# Reading a mixed surface: binder edits against TnpV

How does a small protein hold a surface that is oily in one place and charged in the next? This site on TnpV, from Fusobacterium necrophorum, is mostly helical. Aromatic residues, leucines and methionines offer greasy contact, while acids and bases sit close by and call for partners of opposite charge. A pair of glycines beside a tryptophan adds a spot with almost no side chain of its own. A binder has to match each patch with the right chemistry.

Structures and outcomes alike are computed, by a model that scores predicted interfaces; nothing here was measured.

The target sequence is: MSKEIREEDIVDFDQALEEYKKNQTEETRMRMLGEMAEEMENSVGYWGRMRMKYLEDTNQELYEELLLSWGGMYEHLEEIEKQIETFYEIEKPKMMKVWGLTESLKQQNPAEYKGLENNLASSMREIVIRQFIEQ

The starting binder, a 91-residue minibinder, is: MTEEEEERLEELHEELMEQIDEKIEAADSDDEEVELSVRDEDGELHEADITVRDLKRMRTLNDIFAGGPFSPASLFKGLLNYFLWRHGRRQ

Predicted starting complex, target first:
Amino acid sequence: MSKEIREEDIVDFDQALEEYKKNQTEETRMRMLGEMAEEMENSVGYWGRMRMKYLEDTNQELYEELLLSWGGMYEHLEEIEKQIETFYEIEKPKMMKVWGLTESLKQQNPAEYKGLENNLASSMREIVIRQFIEQ
Amino acid sequence: MTEEEEERLEELHEELMEQIDEKIEAADSDDEEVELSVRDEDGELHEADITVRDLKRMRTLNDIFAGGPFSPASLFKGLLNYFLWRHGRRQ
Repeated sequence: MSKEIREEDIVDFDQALEEYKKNQTEETRMRMLGEMAEEMENSVGYWGRMRMKYLEDTNQELYEELLLSWGGMYEHLEEIEKQIETFYEIEKPKMMKVWGLTESLKQQNPAEYKGLENNLASSMREIVIRQFIEQ
Repeated sequence: MTEEEEERLEELHEELMEQIDEKIEAADSDDEEVELSVRDEDGELHEADITVRDLKRMRTLNDIFAGGPFSPASLFKGLLNYFLWRHGRRQ
């Protein structure tokens, strides 16, 4: 269950920072990283969390470096989310035209329109994952 | 990064830490909100209300990493990113 950003979450992070400051061990370091990651996950959207997961799974060194740069991970995820938003804005209308998702089809055969719409969404998601998330 | 850019960031770092320290010293409680003004390397001023508790966190982050491999320029960039992350997105 993900935590909301609240004063209670801030206290947990502050506690982890103080423990690390007092005694810089791998345990306190990992606790600090865990709290940073939790706050970051609560600060970003769906794509940002997916990018974080990918980094954690495939490039732990970069994942930790970005988290330890405090807001550097946030900047990284914001850029990716912006790139994805731009991709949808530009490419979705083009793909709809190619796939025949027109107002005429929607009115003439709403069931077929819905099916194609779902397939387009799935195809665009796969492109986004490959091009932006799994970099 | 040029040497001139690095020196500018170091100056900005010093100015930021002086402001943080002054406002922490002047504050009556951690829950008090104060305005923090951070000038970036392009000269743009970023202002937001921040709790004294958050100022103390920024001070703690600086202290933890100042003794490590980070230059003052890198510390400033990190503190600026933190500030913008936590407060620059307020609506």

In the starting model, binder helix 2 lies along the target with L61 on the target's L17 and W70, and helix 3 brings W85 against E39, M40, S43 and Y74. Each trial edits the reference, the best design so far. Try to guess each answer before reading it.

## Trial 1: P69E

Classify the P69E variant as affinity-enhancing, affinity-reducing or neutral toward the target. The edit sits in the loop between helices 2 and 3, where P69 has no steady contact with the target. It swaps a rigid, uncharged residue for an acid.

Result: Affinity-enhancing, by prediction. E69 makes no steady contact either; the one gain is binder L79 packing on the target's W70. The contacts don't really explain the improvement. P69E joins the reference.

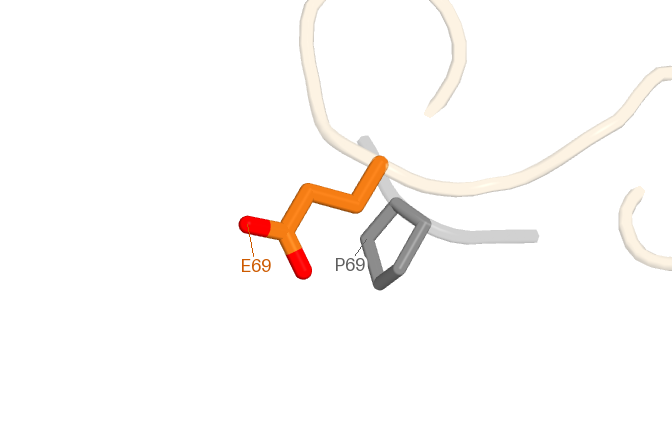
Close-up of P69E, with the old side chain in gray and the new one in orange; no target residue is close enough to be drawn in blue. Dashes in these pictures mark polar contacts in a single prediction; the discussion ignores those that don't recur across predictions.

## Trial 2: D63S+N81Y

What does D63S+N81Y do to binding? On helix 2, D63 forms a salt bridge with the target's K21. On helix 3, N81 packs against the target's G71. The edits put a small neutral side chain at the first position and a large aromatic one at the second.

Result: It weakens binding, the model predicts. S63 hardly meets K21, Y81 packs on E75 instead of G71, and the whole pose shifts. Binder F70 gains S69, but W85 loses G71. Serine has no charge to offer a lysine, which may be part of the cost, though the two edits can't be separated. The reference stays as it was.

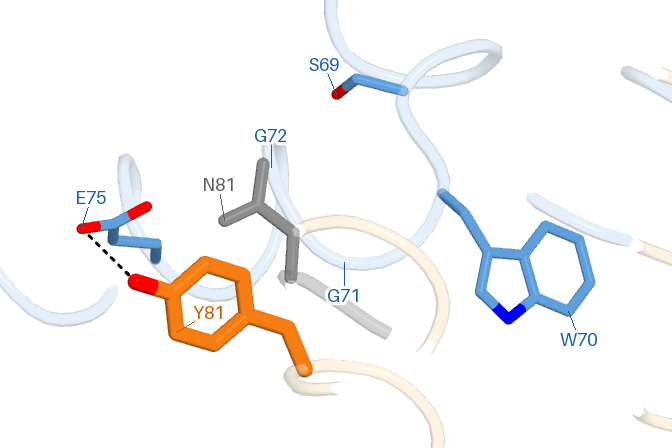
Close-up of N81Y, with target residues S69, W70, G71, G72 and E75.

## Trial 3: M58F+L61F+G88R

If the binder carried M58F+L61F+G88R, would its binding to the target get stronger? M58, on helix 2, has no steady contact. L61, one turn along, packs on the target's L17 and W70. G88, on helix 3, touches nothing steadily. Two positions become aromatic and the third gains a positive charge.

Result: Yes, it is predicted to get stronger. F58 packs on W70, F61 reaches M36, L68 and W70, and R88 forms a salt bridge with E78. Nearby, T60 gains L17 and F65 gains Y20 and M32, while F65 and L79 let go of W70 and W85 lets go of E39. Larger aromatic surfaces plausibly suit this greasy patch, but the trial doesn't say which edit matters most. All three edits join the reference.

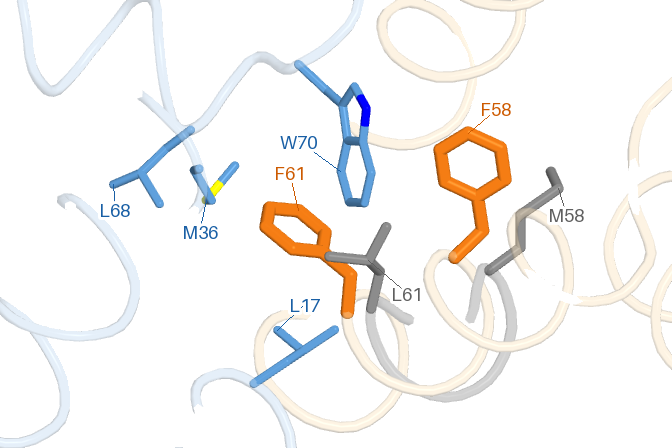
Close-up of M58F and L61F, with target residues L17, M36, L68 and W70.

## Trial 4: G78Y

Is G78Y harmful or helpful? G78 is on helix 3, where its backbone hydrogen-bonds with the backbone of the target's G71. The edit gives this bare position a big aromatic side chain.

Result: Harmful, apparently, and the predicted loss is large. Y78 packs on S69, but the backbone bond is gone, and so are R57's salt bridge with E39, F58's packing on W70 and F61's on L68. A likely reason is size: a bulky side chain has little room where two backbones meet. The reference keeps G78.

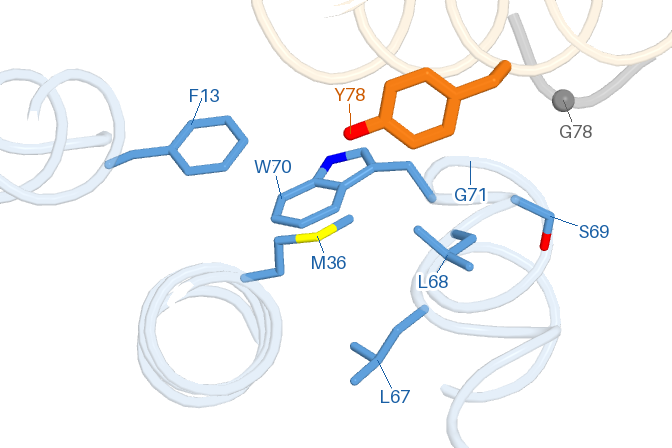
Close-up of G78Y, with target residues F13, M36, L67, L68, S69, W70 and G71.

## Trial 5: F58Y+R88V

How would you characterise the impact of F58Y+R88V on the bound state? In the reference, F58 packs on the target's W70 and R88 forms a salt bridge with E78. The first edit adds a hydroxyl to the ring; the second trades a charge for a short, oily side chain.

Result: The bound state is destabilised, according to the prediction. Y58 still packs on W70, but V88 has no steady contact. L79 picks up W70, and W85 picks up E39 and M40, while R57 loses E39 and F61 loses M36 and L68. Valine can't pair with an acid, so the lost salt bridge probably contributes. Neither edit is kept.

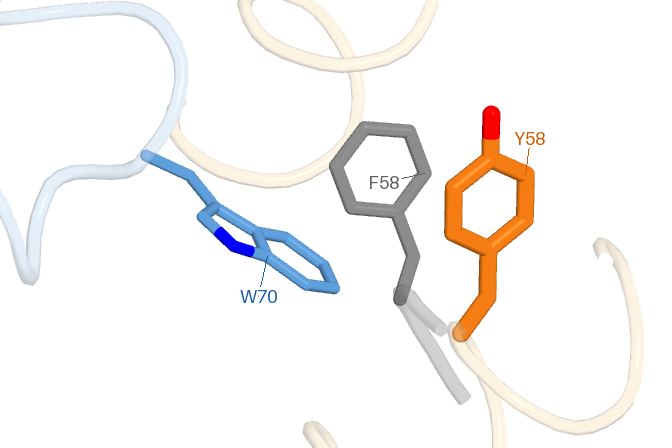
Close-up of F58Y, with target residue W70.

## Trial 6: E69Y

Would E69Y tighten or loosen the grip on the target? E69, in the loop, now forms a salt bridge with the target's R29. The edit replaces its charge with an aromatic ring.

Result: Loosen it, the model expects. Y69 has no steady contact, and the salt bridge disappears with the acid. As this is a single edit, the predicted loss belongs to position 69, and the missing negative charge is the natural suspect. The reference keeps E69.

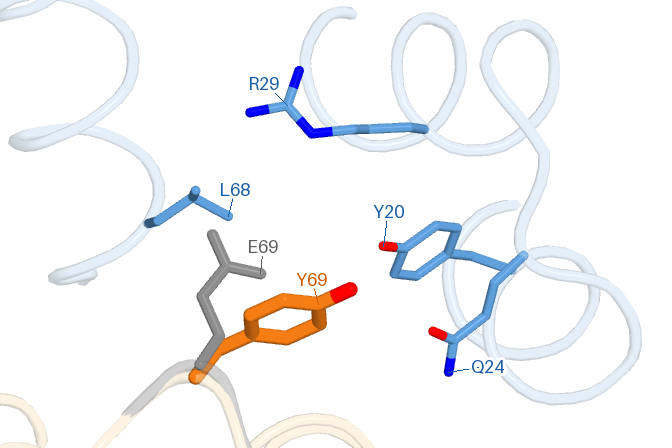
Close-up of E69Y, with target residues Y20, Q24, R29 and L68.

## Trial 7: F61L+I64T

Classify the F61L+I64T variant as affinity-enhancing, affinity-reducing or neutral toward the target. Both positions are on helix 2. F61 packs on the target's M36, L68 and W70; I64 packs on L17, Y20 and K21. One edit shrinks an aromatic to an aliphatic, and the other makes an oily side chain partly polar.

Result: Affinity-reducing, with a large predicted drop. L61 is left with L17 alone, while T64 touches the same three residues as before. The pose shifts: F65 gains W70 and N81 gains G72, but F58 loses W70 and D63 loses K21 entirely. Leucine's smaller, non-aromatic side chain may cover this patch poorly, though the edits came as a pair. The reference is unchanged.

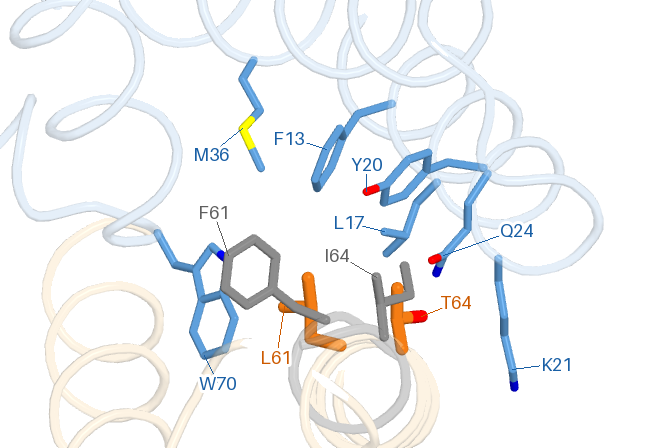
Close-up of F61L and I64T, with target residues F13, L17, Y20, K21, Q24, M36 and W70.

## Trial 8: D63E

What does D63E do to binding? D63 packs on the target's K21 and forms a salt bridge with it. The edit keeps the negative charge and lengthens the side chain.

Result: Nothing notable; binding is predicted to hold steady. E63 makes the same packing contact and the same salt bridge. Either acid seems able to serve a lysine here. With no gain to bank, the reference keeps D63.

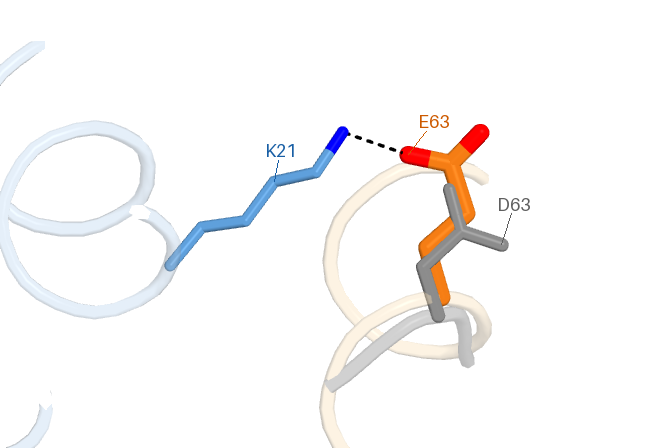
Close-up of D63E, with target residue K21.

## Trial 9: T60V+W85Y

If the binder carried T60V+W85Y, would its binding to the target get stronger? T60, on helix 2, packs on the target's L17 and hydrogen-bonds to E18. W85, on helix 3, packs on S43, Y74 and E78. The edits remove a hydroxyl at one position and reduce the aromatic surface at the other.

Result: No, it is predicted to weaken instead, and by a lot. V60 only grazes L17, E18 and K21. Y85 keeps Y74 and E78 and hydrogen-bonds to the backbone of S43, and R86 gains a salt bridge with E39, yet D63 stops packing on K21. Valine's side chain can't hydrogen-bond to E18, a plausible part of the loss. Both edits are dropped.

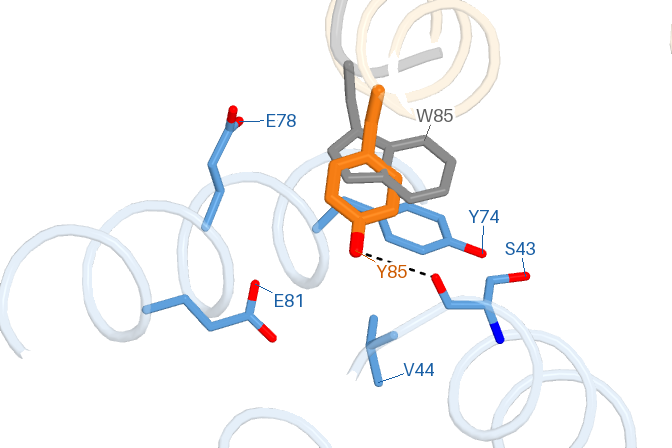
Close-up of W85Y, with target residues S43, V44, Y74, E78 and E81.

## Trial 10: R53F+F65Y

Is R53F+F65Y harmful or helpful? R53, near the start of helix 2, packs on the target's I10. F65, further along, packs on Y20, M32 and L68. One edit exchanges a charge for a ring, and the other adds a hydroxyl to a ring.

Result: Harmful, apparently, with a large predicted loss. The model can't settle on a placement for this variant, so there are no new contacts to read. A polar hydroxyl among greasy neighbours is one possible reason, but the pair leaves it untested. The reference stands.

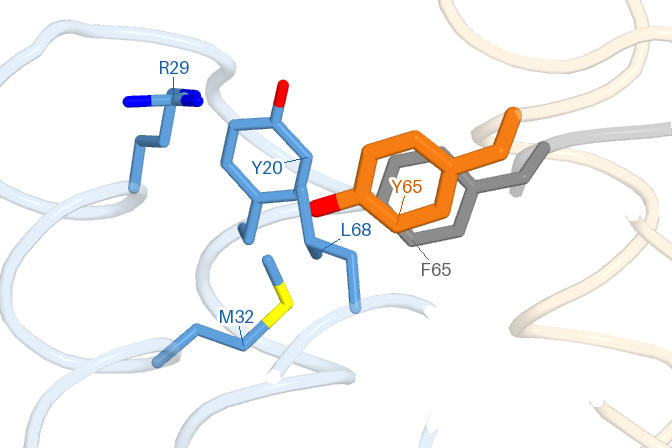
Close-up of F65Y, with target residues Y20, R29, M32 and L68.

## Trial 11: T60D+E69D+R88F

How would you characterise the impact of T60D+E69D+R88F on the bound state? T60 packs on the target's L17 and hydrogen-bonds to E18, E69 pairs with R29, and R88 pairs with E78. The edits add an acid, shorten an acid and remove a base.

Result: The bound state is strongly destabilised, by prediction. Again no trustworthy placement emerges, so the contacts can't be compared. An acid at 60 would bring negative charge towards E18, which may repel it, but any of the three edits could be to blame. None is kept.

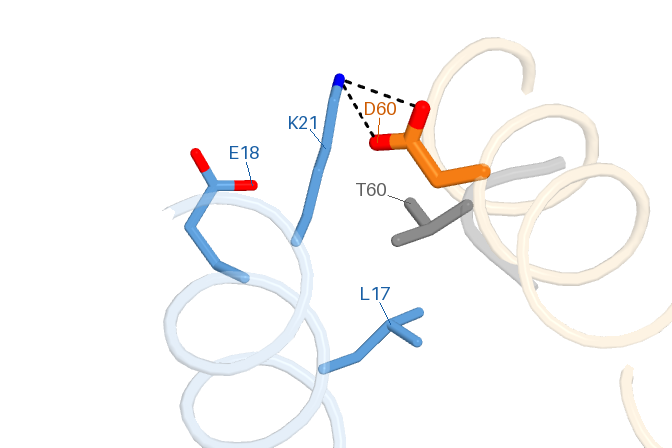
Close-up of T60D, with target residues L17, E18 and K21.

## Trial 12: F58M+T60H+W85L

Would F58M+T60H+W85L tighten or loosen the grip on the target? F58 packs on the target's W70, T60 meets L17 and E18, and W85 packs on S43, Y74 and E78. Two aromatics become aliphatic, and threonine becomes the larger histidine.

Result: Loosen it, and greatly, in the model's estimate. The predicted pose is too uncertain to yield contacts. Giving up two aromatic side chains beside W70 and Y74 is a reasonable suspect, though T60H changes as well. The reference is untouched.

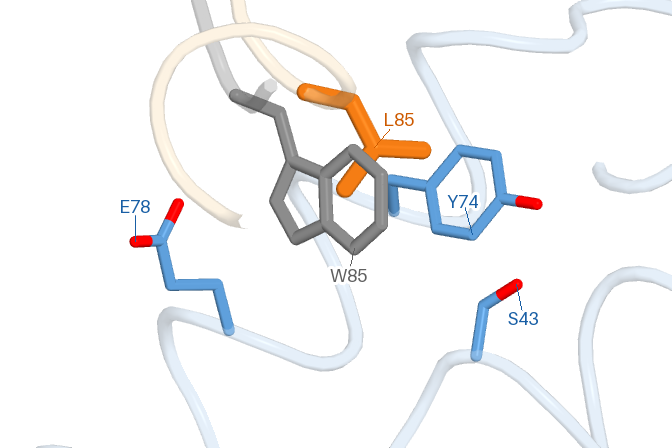
Close-up of W85L, laid onto the earlier design's pose, with target residues S43, Y74 and E78.

## Trial 13: R53N+R89A

Classify the R53N+R89A variant as affinity-enhancing, affinity-reducing or neutral toward the target. R53 packs on the target's I10, while R89, near the end of helix 3, has only a marginal contact with S43. Both edits remove a positive charge.

Result: Affinity-reducing, and the predicted drop is large. N53 hydrogen-bonds to D14 and A89 touches nothing steadily. Y82 gains E39, W85 gains V44 and R86 gains a salt bridge with E39, against F61's loss of L68 and D63's loss of packing on K21. This tally doesn't account for so large a drop. Both arginines stay.

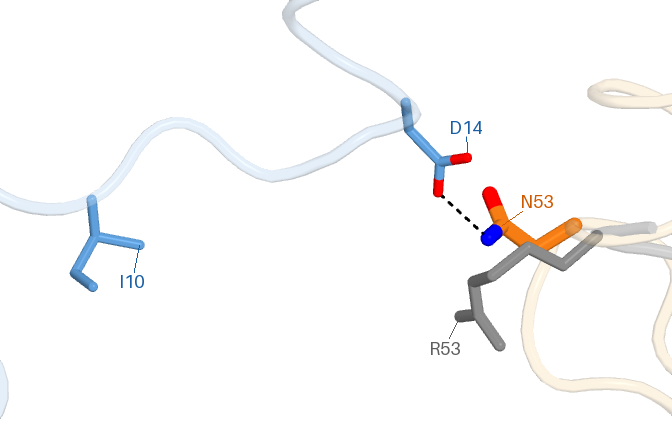
Close-up of R53N, with target residues I10 and D14.

## Trial 14: N81A+R89Q

What does N81A+R89Q do to binding? N81 packs on the target's G71 and hydrogen-bonds to E75; R89 is still marginal, near S43. One edit trims a polar side chain to a methyl group, and the other removes a charge.

Result: It strengthens binding, the model predicts. A81 still packs on G71, and Q89 only brushes E78. On paper the rest looks unfavourable: the bond to E75 is lost, D63 no longer packs on K21, and binder D54 comes near E39, a like charge. The contacts leave the gain unexplained. Both edits join the reference.

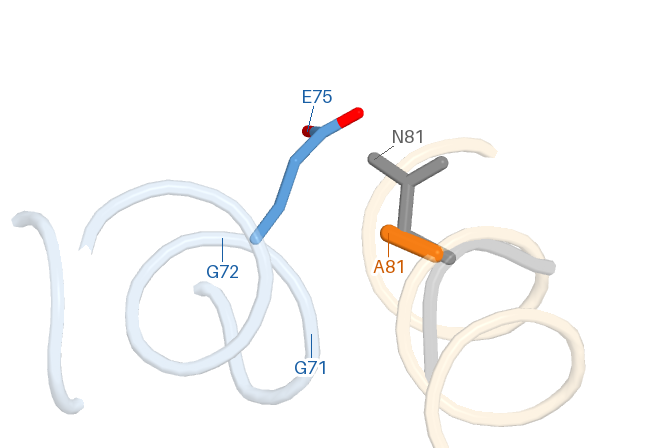
Close-up of N81A, with target residues G71, G72 and E75.

## Trial 15: F61L+A81N+R88G

If the binder carried F61L+A81N+R88G, would its binding to the target get stronger? F61 packs on the target's M36, L68 and W70, A81 on G71, and R88 both packs on and pairs with E78. The edits restore asparagine at 81 and glycine at 88, and return leucine to 61.

Result: No, it is predicted to weaken instead, by a wide margin. L61 keeps W70 and gains L17 but misses M36 and L68; N81 barely reaches E75; G88 touches nothing steadily. The pose shifts, costing R53 its hold on I10 and R57 its packing on W70. F65 gains W70, R86 pairs with E39, and D54 moves clear of E39. Glycine has no side chain to pair with E78, one likely cost among several. The reference is kept.

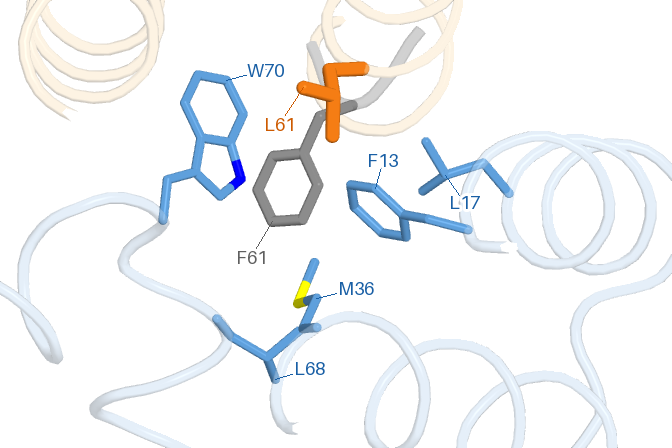
Close-up of F61L, with target residues F13, L17, M36, L68 and W70.

## Trial 16: F70Q+L79F

Is F70Q+L79F harmful or helpful? F70, in the loop, packs on the target's L68. L79, on helix 3, has no steady contact. The edits place a polar side chain in the loop and a ring on the helix.

Result: Helpful, apparently, in the model's prediction. Q70 hydrogen-bonds to the backbone of L68, and F79 just grazes W70. R53 gains a salt bridge with D14, D63 packs on K21 again, and D54 no longer sits near E39. Glutamine can hydrogen-bond where phenylalanine's side chain can't, which may help, but the edits aren't separated. Both join the reference.

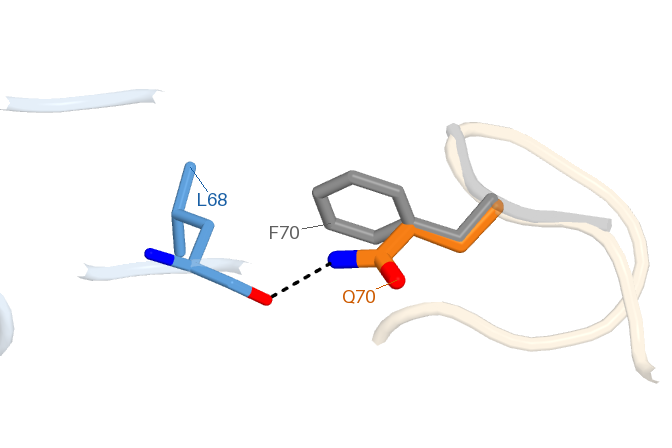
Close-up of F70Q, with target residue L68.

## The best design

The overall best is the design from trial 16. It carries M58F, L61F, P69E, F70Q, L79F, N81A, G88R and R89Q, and its predicted binding is far better than the start's. Whether it binds in reality is unknown.

The final sequence is: MTEEEEERLEELHEELMEQIDEKIEAADSDDEEVELSVRDEDGELHEADITVRDLKRFRTFNDIFAGGEQSPASLFKGFLAYFLWRHRQRQ

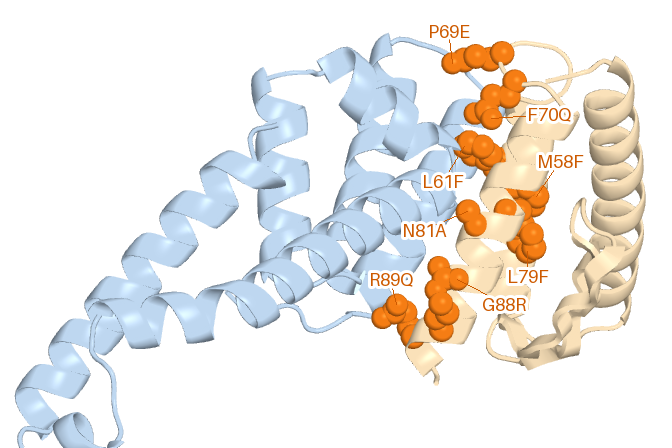
The whole final complex, target in pale blue and binder in pale orange, with the side chains that differ from the start as orange spheres.

## What this target wants from a binder

The predictions favor a greasy, aromatic core on binder helix 2. F58 and F61 cover the target's W70, with F61 also reaching M36 and L68, and F65 packs on Y20, M32 and L68. Leucine at 61 appears only in variants that lose heavily, though always with other edits. Tyrosine at 58 keeps the W70 contact, so its own cost is unclear. On helix 3, W85 packs on Y74 and E78; both replacements tried there came in losing groups.

Around that core, the predictions favor charges opposite to the target's. An acid at 63 suits K21, and aspartate and glutamate serve about equally. Glutamate at 69 suits R29, and losing it to tyrosine alone is costly. Arginine at 88 suits E78, and arginine at 53 can pair with D14, though the evidence for both comes from grouped edits. T60, which meets L17 and E18, is best left alone: valine, aspartate and histidine all appear in strongly losing groups.

Near the target's G71, small is safer. G78 should stay glycine, since tyrosine alone brings a large predicted loss. Alanine at 81 belongs to an improving pair, while tyrosine and a return to asparagine fall in losing groups. In the loop, glutamine at 70 can hydrogen-bond to the backbone of L68.

What to avoid, then, is bulk against the glycines, lost charge opposite K21, R29 or E78, and shrinking the aromatic core.